A binder approaching the side of a β-sheet faces a chemical problem: it must cover a fairly flat surface closely enough to displace water, while leaving no buried polar group without a partner. Here that surface, a set of strands and adjoining loops, belonged to a histidine kinase from Bradyrhizobium, and the binder was a nanobody. All structures and binding changes were computed by a predictive model, not measured.

The target sequence was: MNMRYFLNDVVEKVFQSLAPSGPIAFQVVCEDVYLANNHALAIGMITNELVTNSLKYGFPCDRPGHIVVAFSSESGIDLSVSDNGVGLREGADPGGLGSRIVLLLMQQLEGEIAYQRLDPGLRVHVRAHPR

The starting nanobody was: QVQLQESGGGLVQAGGSLRLSCKASGITLSLTIMTWYRQAPGKERELVALIASNGNIYTVDSVKGRFTISRDNVQNTVYLEMNNLKPEDTAVYYCNAWNVRNAESYWGQGTQVTVSS

In silico complex, binder last:
């Protein structure tokens, strides 16, 4: 599956579905790379959940902003979803926001997920070396 | 070292115009998302307009049709053309550069815009 076209389609559909009231832009940074369908679908579902979280929580009160989805497969799977929204609240547990679907998909990919506070915003980073 | 320097602010009458500039050094604008923010006294910093690395432009509704963001890659400068200014546009305006590969963020020092009635 061509990841550039697939991830663009995933993000476009999330934006259409949530129809954010503020002006929020997105960009997908991905070269023409191919993954096996089961890995591509897992990455697509993770991307869907992470972009949904950015739109639902990163831009309260019609805050405008931007979301960047970056994907690379040079050294295994490397997916990040970054926003310039409000970030995580002080004292919030970044791992406690994960959906059950994301956790199961991370087990399937034998991957790890990390959260990084930005100024402004948040980055969620997924890395994996699937077989 | 990345540096952003805003200029072009000042005092202007309502209905007037200003052109803000953000000159960047140590960064390539075609690899960044450039954003103008503003912060009025006692308020949170709010996004005004952005230009993505691919040239796509977004402008918030409150200034749409009045403010225009643009980019000059040769001069490594981003502009905000502000027309038909209103007292509620009074704020410190900040330029932000956001790298699309690593989400590193850089801020300028800000330039004051004051719109008198």
């Amino acid at each position: 599956m061509n990841m550039r076209y697939f991830l663009n389609d995933v993000v476009e559909k999330v934006f259409q579905s949530l129809a954010p009231s503020g002006p929020i832009a997105f960009q997908v940074v991905c070269e023409d790379v191919y993954l096996a369908n089961n890995h591509a679908l897992a990455i697509g579902m993770i991307t869907n959940e992470l972009v949904t979280n950015s739109l639902k929580y990163g831009f309260p009160c019609d805050r405008p902003g931007h979301i960047v989805v970056a994907f690379s497969s040079e050294s295994g799977i490397d997916l990040s979803v970054s926003d310039n929204g409000v970030g995580l609240r002080e004292g919030a547990d970044p791992g406690g926001l994960g959906s059950r679907i994301v956790l199961l998909l991370m087990q399937q990919l034998e991957g790890e997920i990390a959260y990084q506070r930005l100024d402004p915003g948040l980055r969620v980073h997924v890395r994996a070396h699937p077989r | 070292q990345v540096q952003l320097q805003e200029s072009g602010g000042g005092l202007v009458q309502a209905g007037g115009s200003l052109r803000l500039s953000c000159k960047a050094s140590g960064i390539t604008l075609s690899l960044t998302i450039m954003t103008w923010y503003r912060q009025a006294p006692g308020k949170e910093r709010e996004l005004v307009a952005l230009i993505a690395s691919n040239g796509n432009i977004y402008t918030v509704d409150s200034v749409k049709g009045r403010f225009t963001i643009s980019r000059d890659n040769v001069q490594n400068t981003v502009y905000l053309e502000m027309n038909n200014l209103k007292p509620e546009d009074t704020a410190v305006y900040y330029c932000n550069a956001w790298n699309v590969r690593n989400a590193e963020s850089y801020w300028g020092q800000g330039t004051q815009v004051t719109v008198s009635s």

Numbering runs sequentially along each chain, without an antibody scheme. Each trial modified the template, meaning the best design so far.

The first trial, S53G, changed a CDR2 serine that hydrogen-bonded to target Q27. The variant was predicted to be less able to bind. Its pose was too uncertain to interpret, though losing the hydroxyl or loosening the loop could have been responsible.

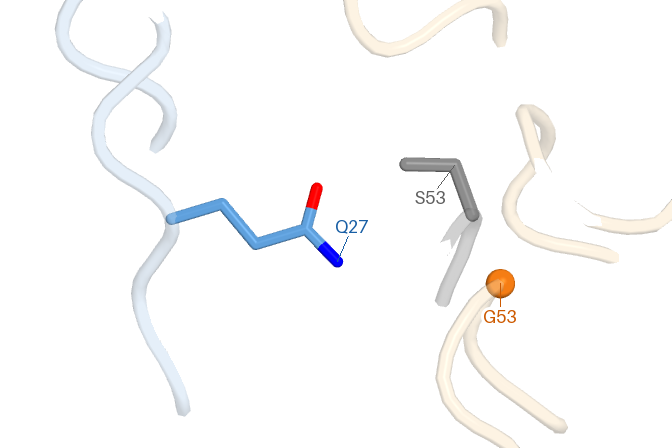
S53G is shown with target Q27, with old side chains gray, new ones orange and target residues blue in the close-ups. The close-ups each come from a single predicted structure, whose polar contacts are dashed; the text counts only contacts that most of the models share.

The second trial paired W98F and N102T in CDR3, where W98 lay against target V68, S82 and D83, and N102 made a backbone hydrogen bond to target R123. Predicted binding improved, and this became the template. F98 met target H66, V68 and L118, while T102 only grazed R123. Binder V100 and A103 gained contacts with target V68 and R123, respectively, although binder R45 lost its salt bridge to target D119. The loop may have settled better against the sheet, but neither substitution could be credited alone.

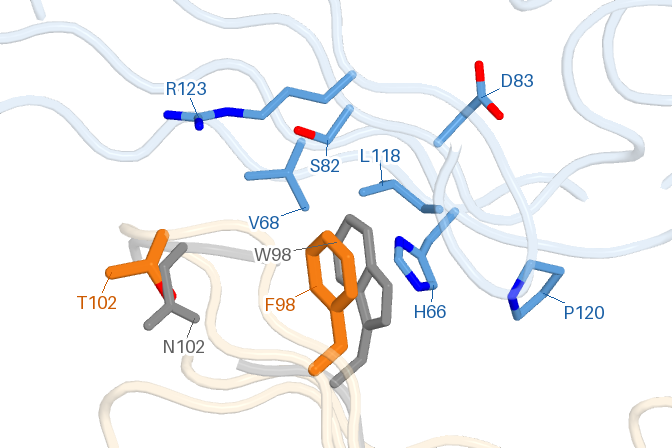
W98F and N102T are shown with target H66, V68, S82, D83, L118 and R123.

Next, S105N replaced a CDR3 serine hydrogen-bonded to the backbone of target D119. Modelled affinity stood above the template's, and the substitution was kept. Asparagine made the same bond, so the contacts did not explain the gain.

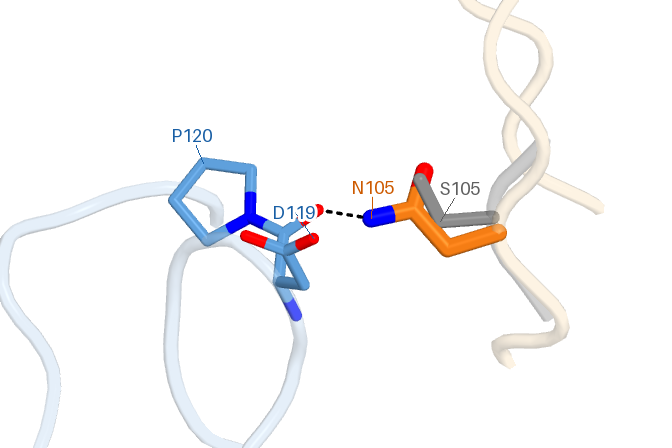
S105N is shown with target D119 and P120.

S53T added a methyl group to the serine bonded to target Q27. The prediction was weakened binding, and serine stayed. Threonine preserved the bond, leaving no evident cause for the loss.

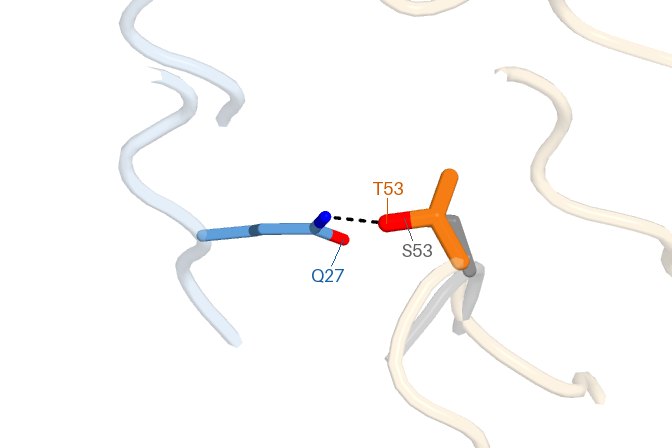
S53T is shown with target Q27.

A52L enlarged a CDR2 alanine that only brushed target Q27. Grafting it onto the template greatly improved the predicted grip, and it was carried forward. Leucine rested against target A25, probably burying nonpolar strand surface that a lone methyl group could not reach.

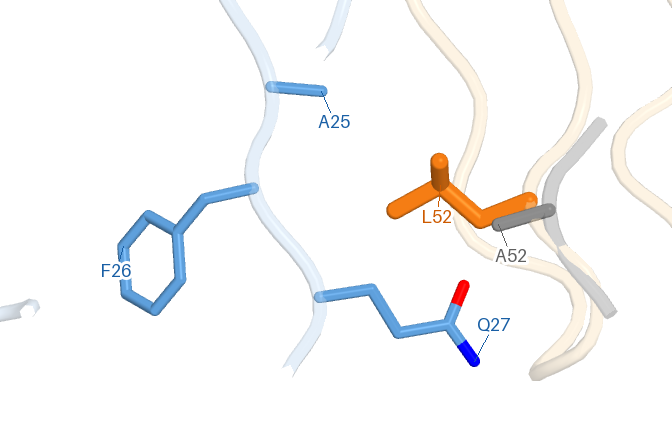
A52L is shown with target A25, F26 and Q27.

The sixth trial combined I33S and N105L. I33, in CDR1, sat against target H66, while N105 bonded to the backbone of target D119. The pair was expected to make a far weaker binder and was dropped. No reliable pose emerged. Stripping nonpolar cover from the histidine ring was a plausible cause, but I33S was never tried alone.

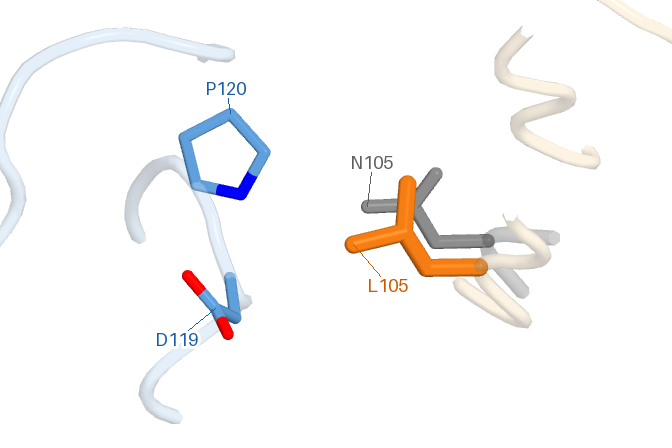
N105L is shown with target D119 and P120.

S53T then returned on the template containing L52, where S53 held target Q27 through two kinds of hydrogen bond, one involving backbone. The variant was predicted to be about as able to bind, and the template stood. Threonine kept both bonds and also leaned against Q27. The neighbouring leucine may have shifted the loop enough to accommodate the methyl group, a reminder that a substitution's effect depends on its background.

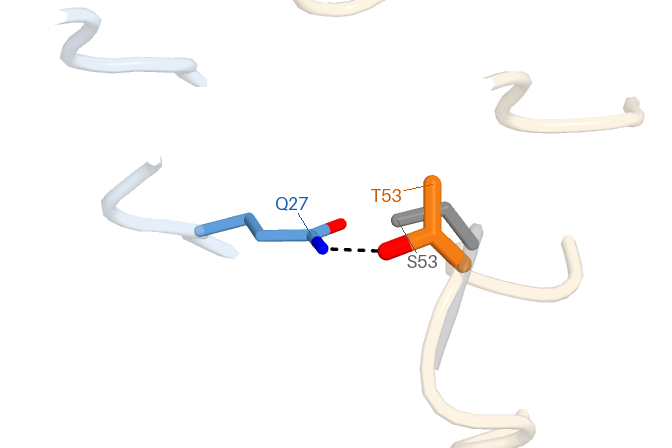
S53T is shown beside target Q27.

L50V shortened a CDR2 leucine lying against target H66. When it was introduced, computed binding declined, so leucine remained. Valine scarcely reached H66. Binder L52 also lost target A25, and binder F98 exchanged target H66 for S82. A side chain this short probably left the histidine poorly covered.

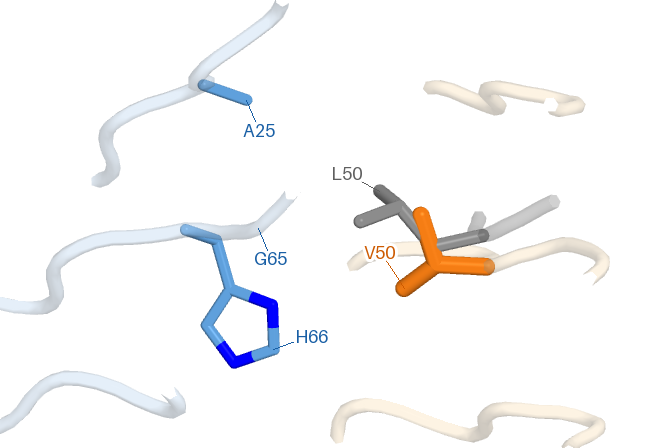
L50V is shown with target A25, G65 and H66.

Y58F removed the hydroxyl from a CDR2 tyrosine resting on target A25. Predicted affinity stood about level with that of the template, which was retained. Phenylalanine contacted target P23 and P64 instead, suggesting that the hydroxyl was dispensable and the ring could find comparable nonpolar surface nearby.

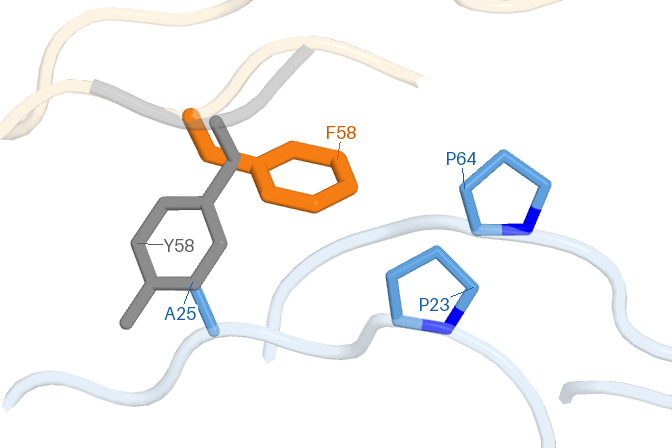
Y58F is shown with target P23, A25 and P64.

The tenth trial joined T102D and N105A. T102 made a backbone hydrogen bond to target R123, and N105 bonded to the backbone of target D119. Binding was predicted to weaken, and neither was kept. Aspartate hardly met R123, and alanine had no lasting target contact. Losing either bond might have mattered. Notably, placing an acid near an arginine did not produce a salt bridge, which needs suitable geometry as well as opposite charges.

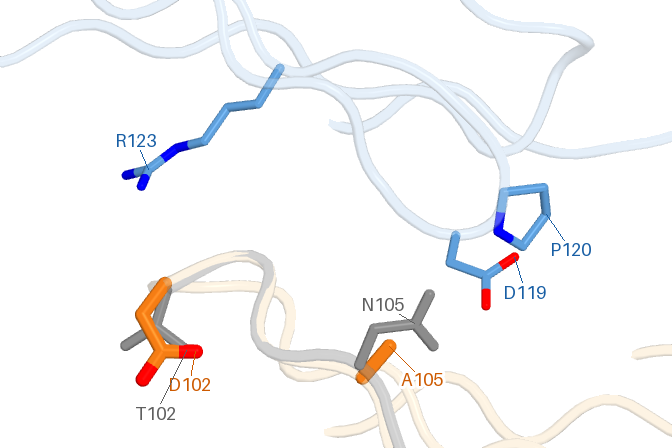
T102D and N105A are shown with target D119, P120 and R123.

L50I moved the branch point of the side chain covering target H66. It left the modelled grip essentially unchanged and was not adopted. Isoleucine contacted target G65 and H66. Since it branches at the same carbon as valine, valine's shortcoming was more likely size than branching.

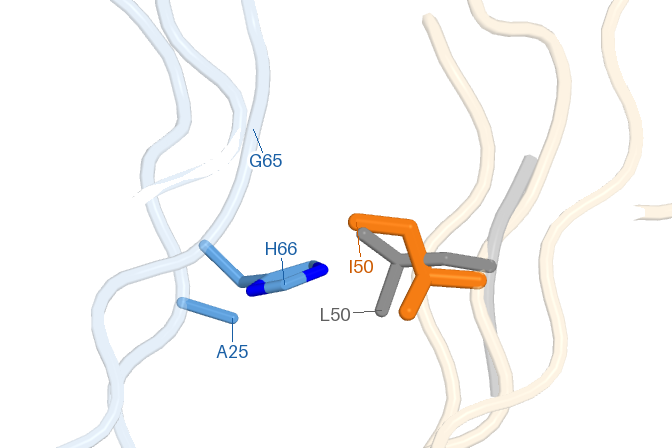
L50I is shown with target A25, G65 and H66.

R101G and N105Y came together next. R101, in CDR3, skimmed target V29, A70 and R123, while N105 held the backbone of target D119. Swapping them in gave a far weaker predicted binder, which was discarded. Glycine made no stable contact, and tyrosine lay across target L118, D119 and P120 without the hydrogen bond. A bulky ring against that loop, or a more flexible CDR3, may have outweighed the added contact.

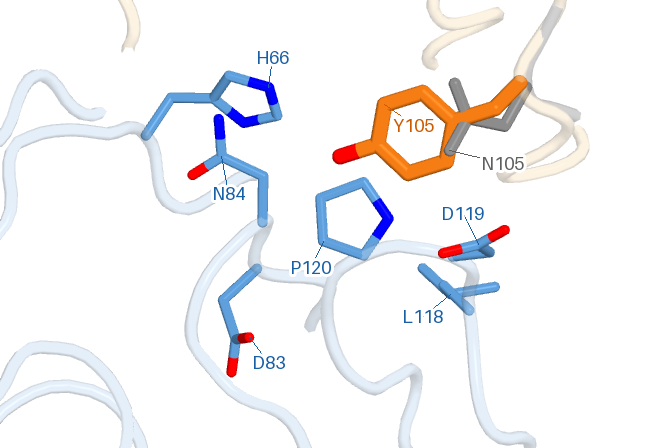
N105Y is shown with target residues including L118, D119 and P120.

L52S put a small polar residue in place of the leucine on target A25. The variant was predicted to be far less able to bind, so leucine stayed. Serine merely brushed target Q27, as alanine had, reinforcing the inference that this position needed nonpolar reach.

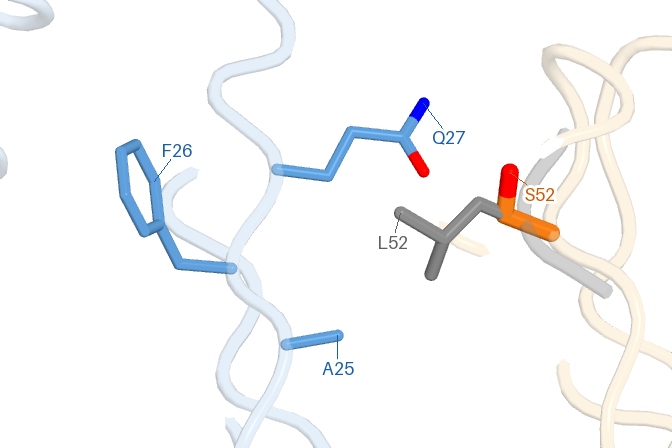
L52S is shown with target A25, F26 and Q27.

The fourteenth trial introduced F98N and N105K, altering the ring on target H66 and V68 and the amide bonded to target D119. Computed binding declined steeply, and the template was kept. N98 retained only slight contact with H66, while K105 lay along target L118, D119 and P120. Binder R101 gained a backbone hydrogen bond to target R123. Uncovering the hydrophobic patch was a likely cost, though the lysine could also have contributed.

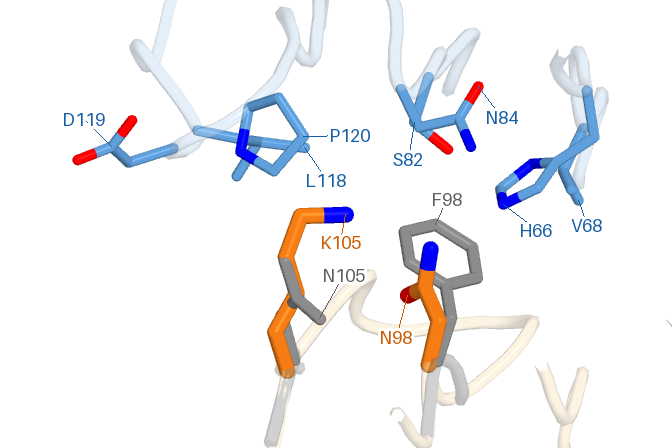
F98N and N105K are shown with target H66, V68, L118, D119 and P120.

L50Y placed an aromatic ring where leucine met target H66. Expected affinity stood roughly level, and leucine was retained. Tyrosine contacted target A25, G65 and H66 and hydrogen-bonded to the G65 backbone, while binder Y37 and Y58 reached target P120 and P64, respectively. However, binder L52 lost A25, and binder F98 traded H66 for target S82. The ring seemed largely to take over surface its neighbours had already covered.

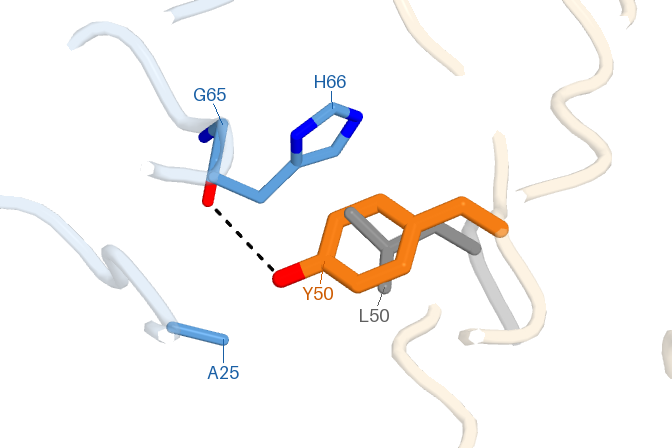
L50Y is shown with target A25, G65 and H66.

N105V removed the amide bonded to the backbone of target D119. The prediction was little change in binding, and the template stood. Valine only grazed target L118 and D119, while binder F98 gained target S82. The hydrogen bond therefore appeared dispensable, so its loss alone was unlikely to explain the earlier paired substitutions at this position.

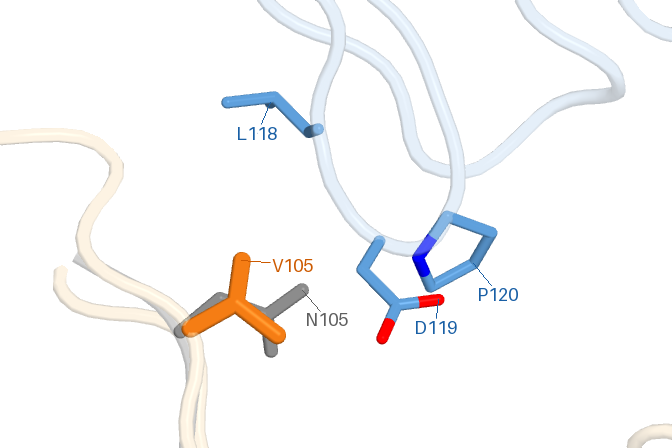
N105V is shown with target L118, D119 and P120.

L50F and R101G changed the leucine on target H66 and the arginine skimming target V29, A70 and R123. Together they left the predicted grip about the same and were not adopted. Phenylalanine covered target A25, G65 and H66, and glycine just reached A70. Unless the ring masked a loss, R101 mattered little, which cast suspicion on N105Y in the earlier pairing.

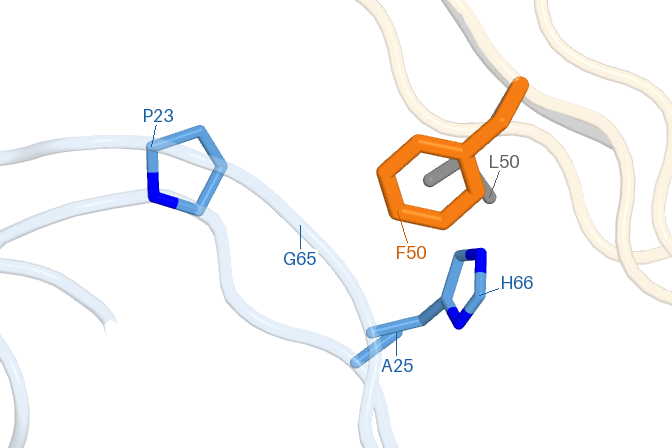
L50F is shown with target P23, A25, G65 and H66.

The best design was thus the template from the fifth trial, carrying A52L, W98F, N102T and S105N. It was predicted to bind far better than the starting nanobody, with a confidently modelled interface.

Its sequence was: QVQLQESGGGLVQAGGSLRLSCKASGITLSLTIMTWYRQAPGKERELVALILSNGNIYTVDSVKGRFTISRDNVQNTVYLEMNNLKPEDTAVYYCNAFNVRTAENYWGQGTQVTVSS

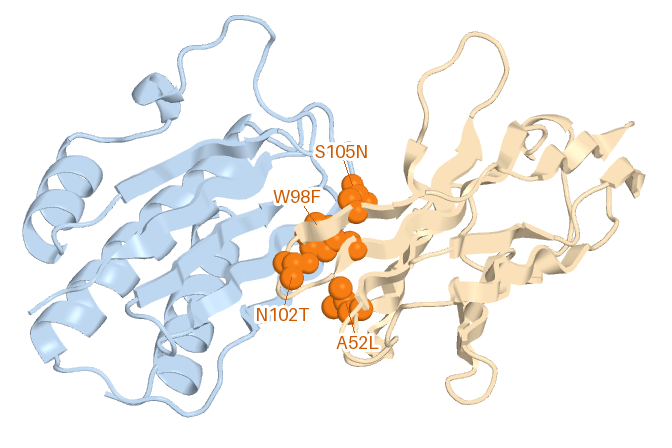
The final complex is shown with the target pale blue, the binder pale orange and side chains that differ from the start as orange spheres.

The predictions favored nonpolar cover over the target's strands. Binder I33, L50 and F98 surrounded target H66, with F98 also on V68, while binder L52 and Y58 covered target A25. Leucine at 52 was the clearest single preference. Position 50 accepted leucine, isoleucine or an aromatic ring, and position 58 accepted tyrosine or phenylalanine. Farther out, binder L47 and V60 met target P64, and binder V100 met target V29.

Polar contacts bordered this patch. Serine or threonine at binder 53 suited target Q27 once L52 was present, and binder T102 bonded to target R123. At 105, asparagine was preferred to serine, and valine did about as well as asparagine. In the framework, which was never varied, Y37 bonded to target N84, while W107 and the R45 salt bridge, present again in the final model, held target D119.

The predictions disfavored small residues at 52, valine at 50 and glycine at 53. On the less certain evidence of paired substitutions, they also argued against polar replacements at 33 or 98, aspartate at 102 and bulky side chains at 105.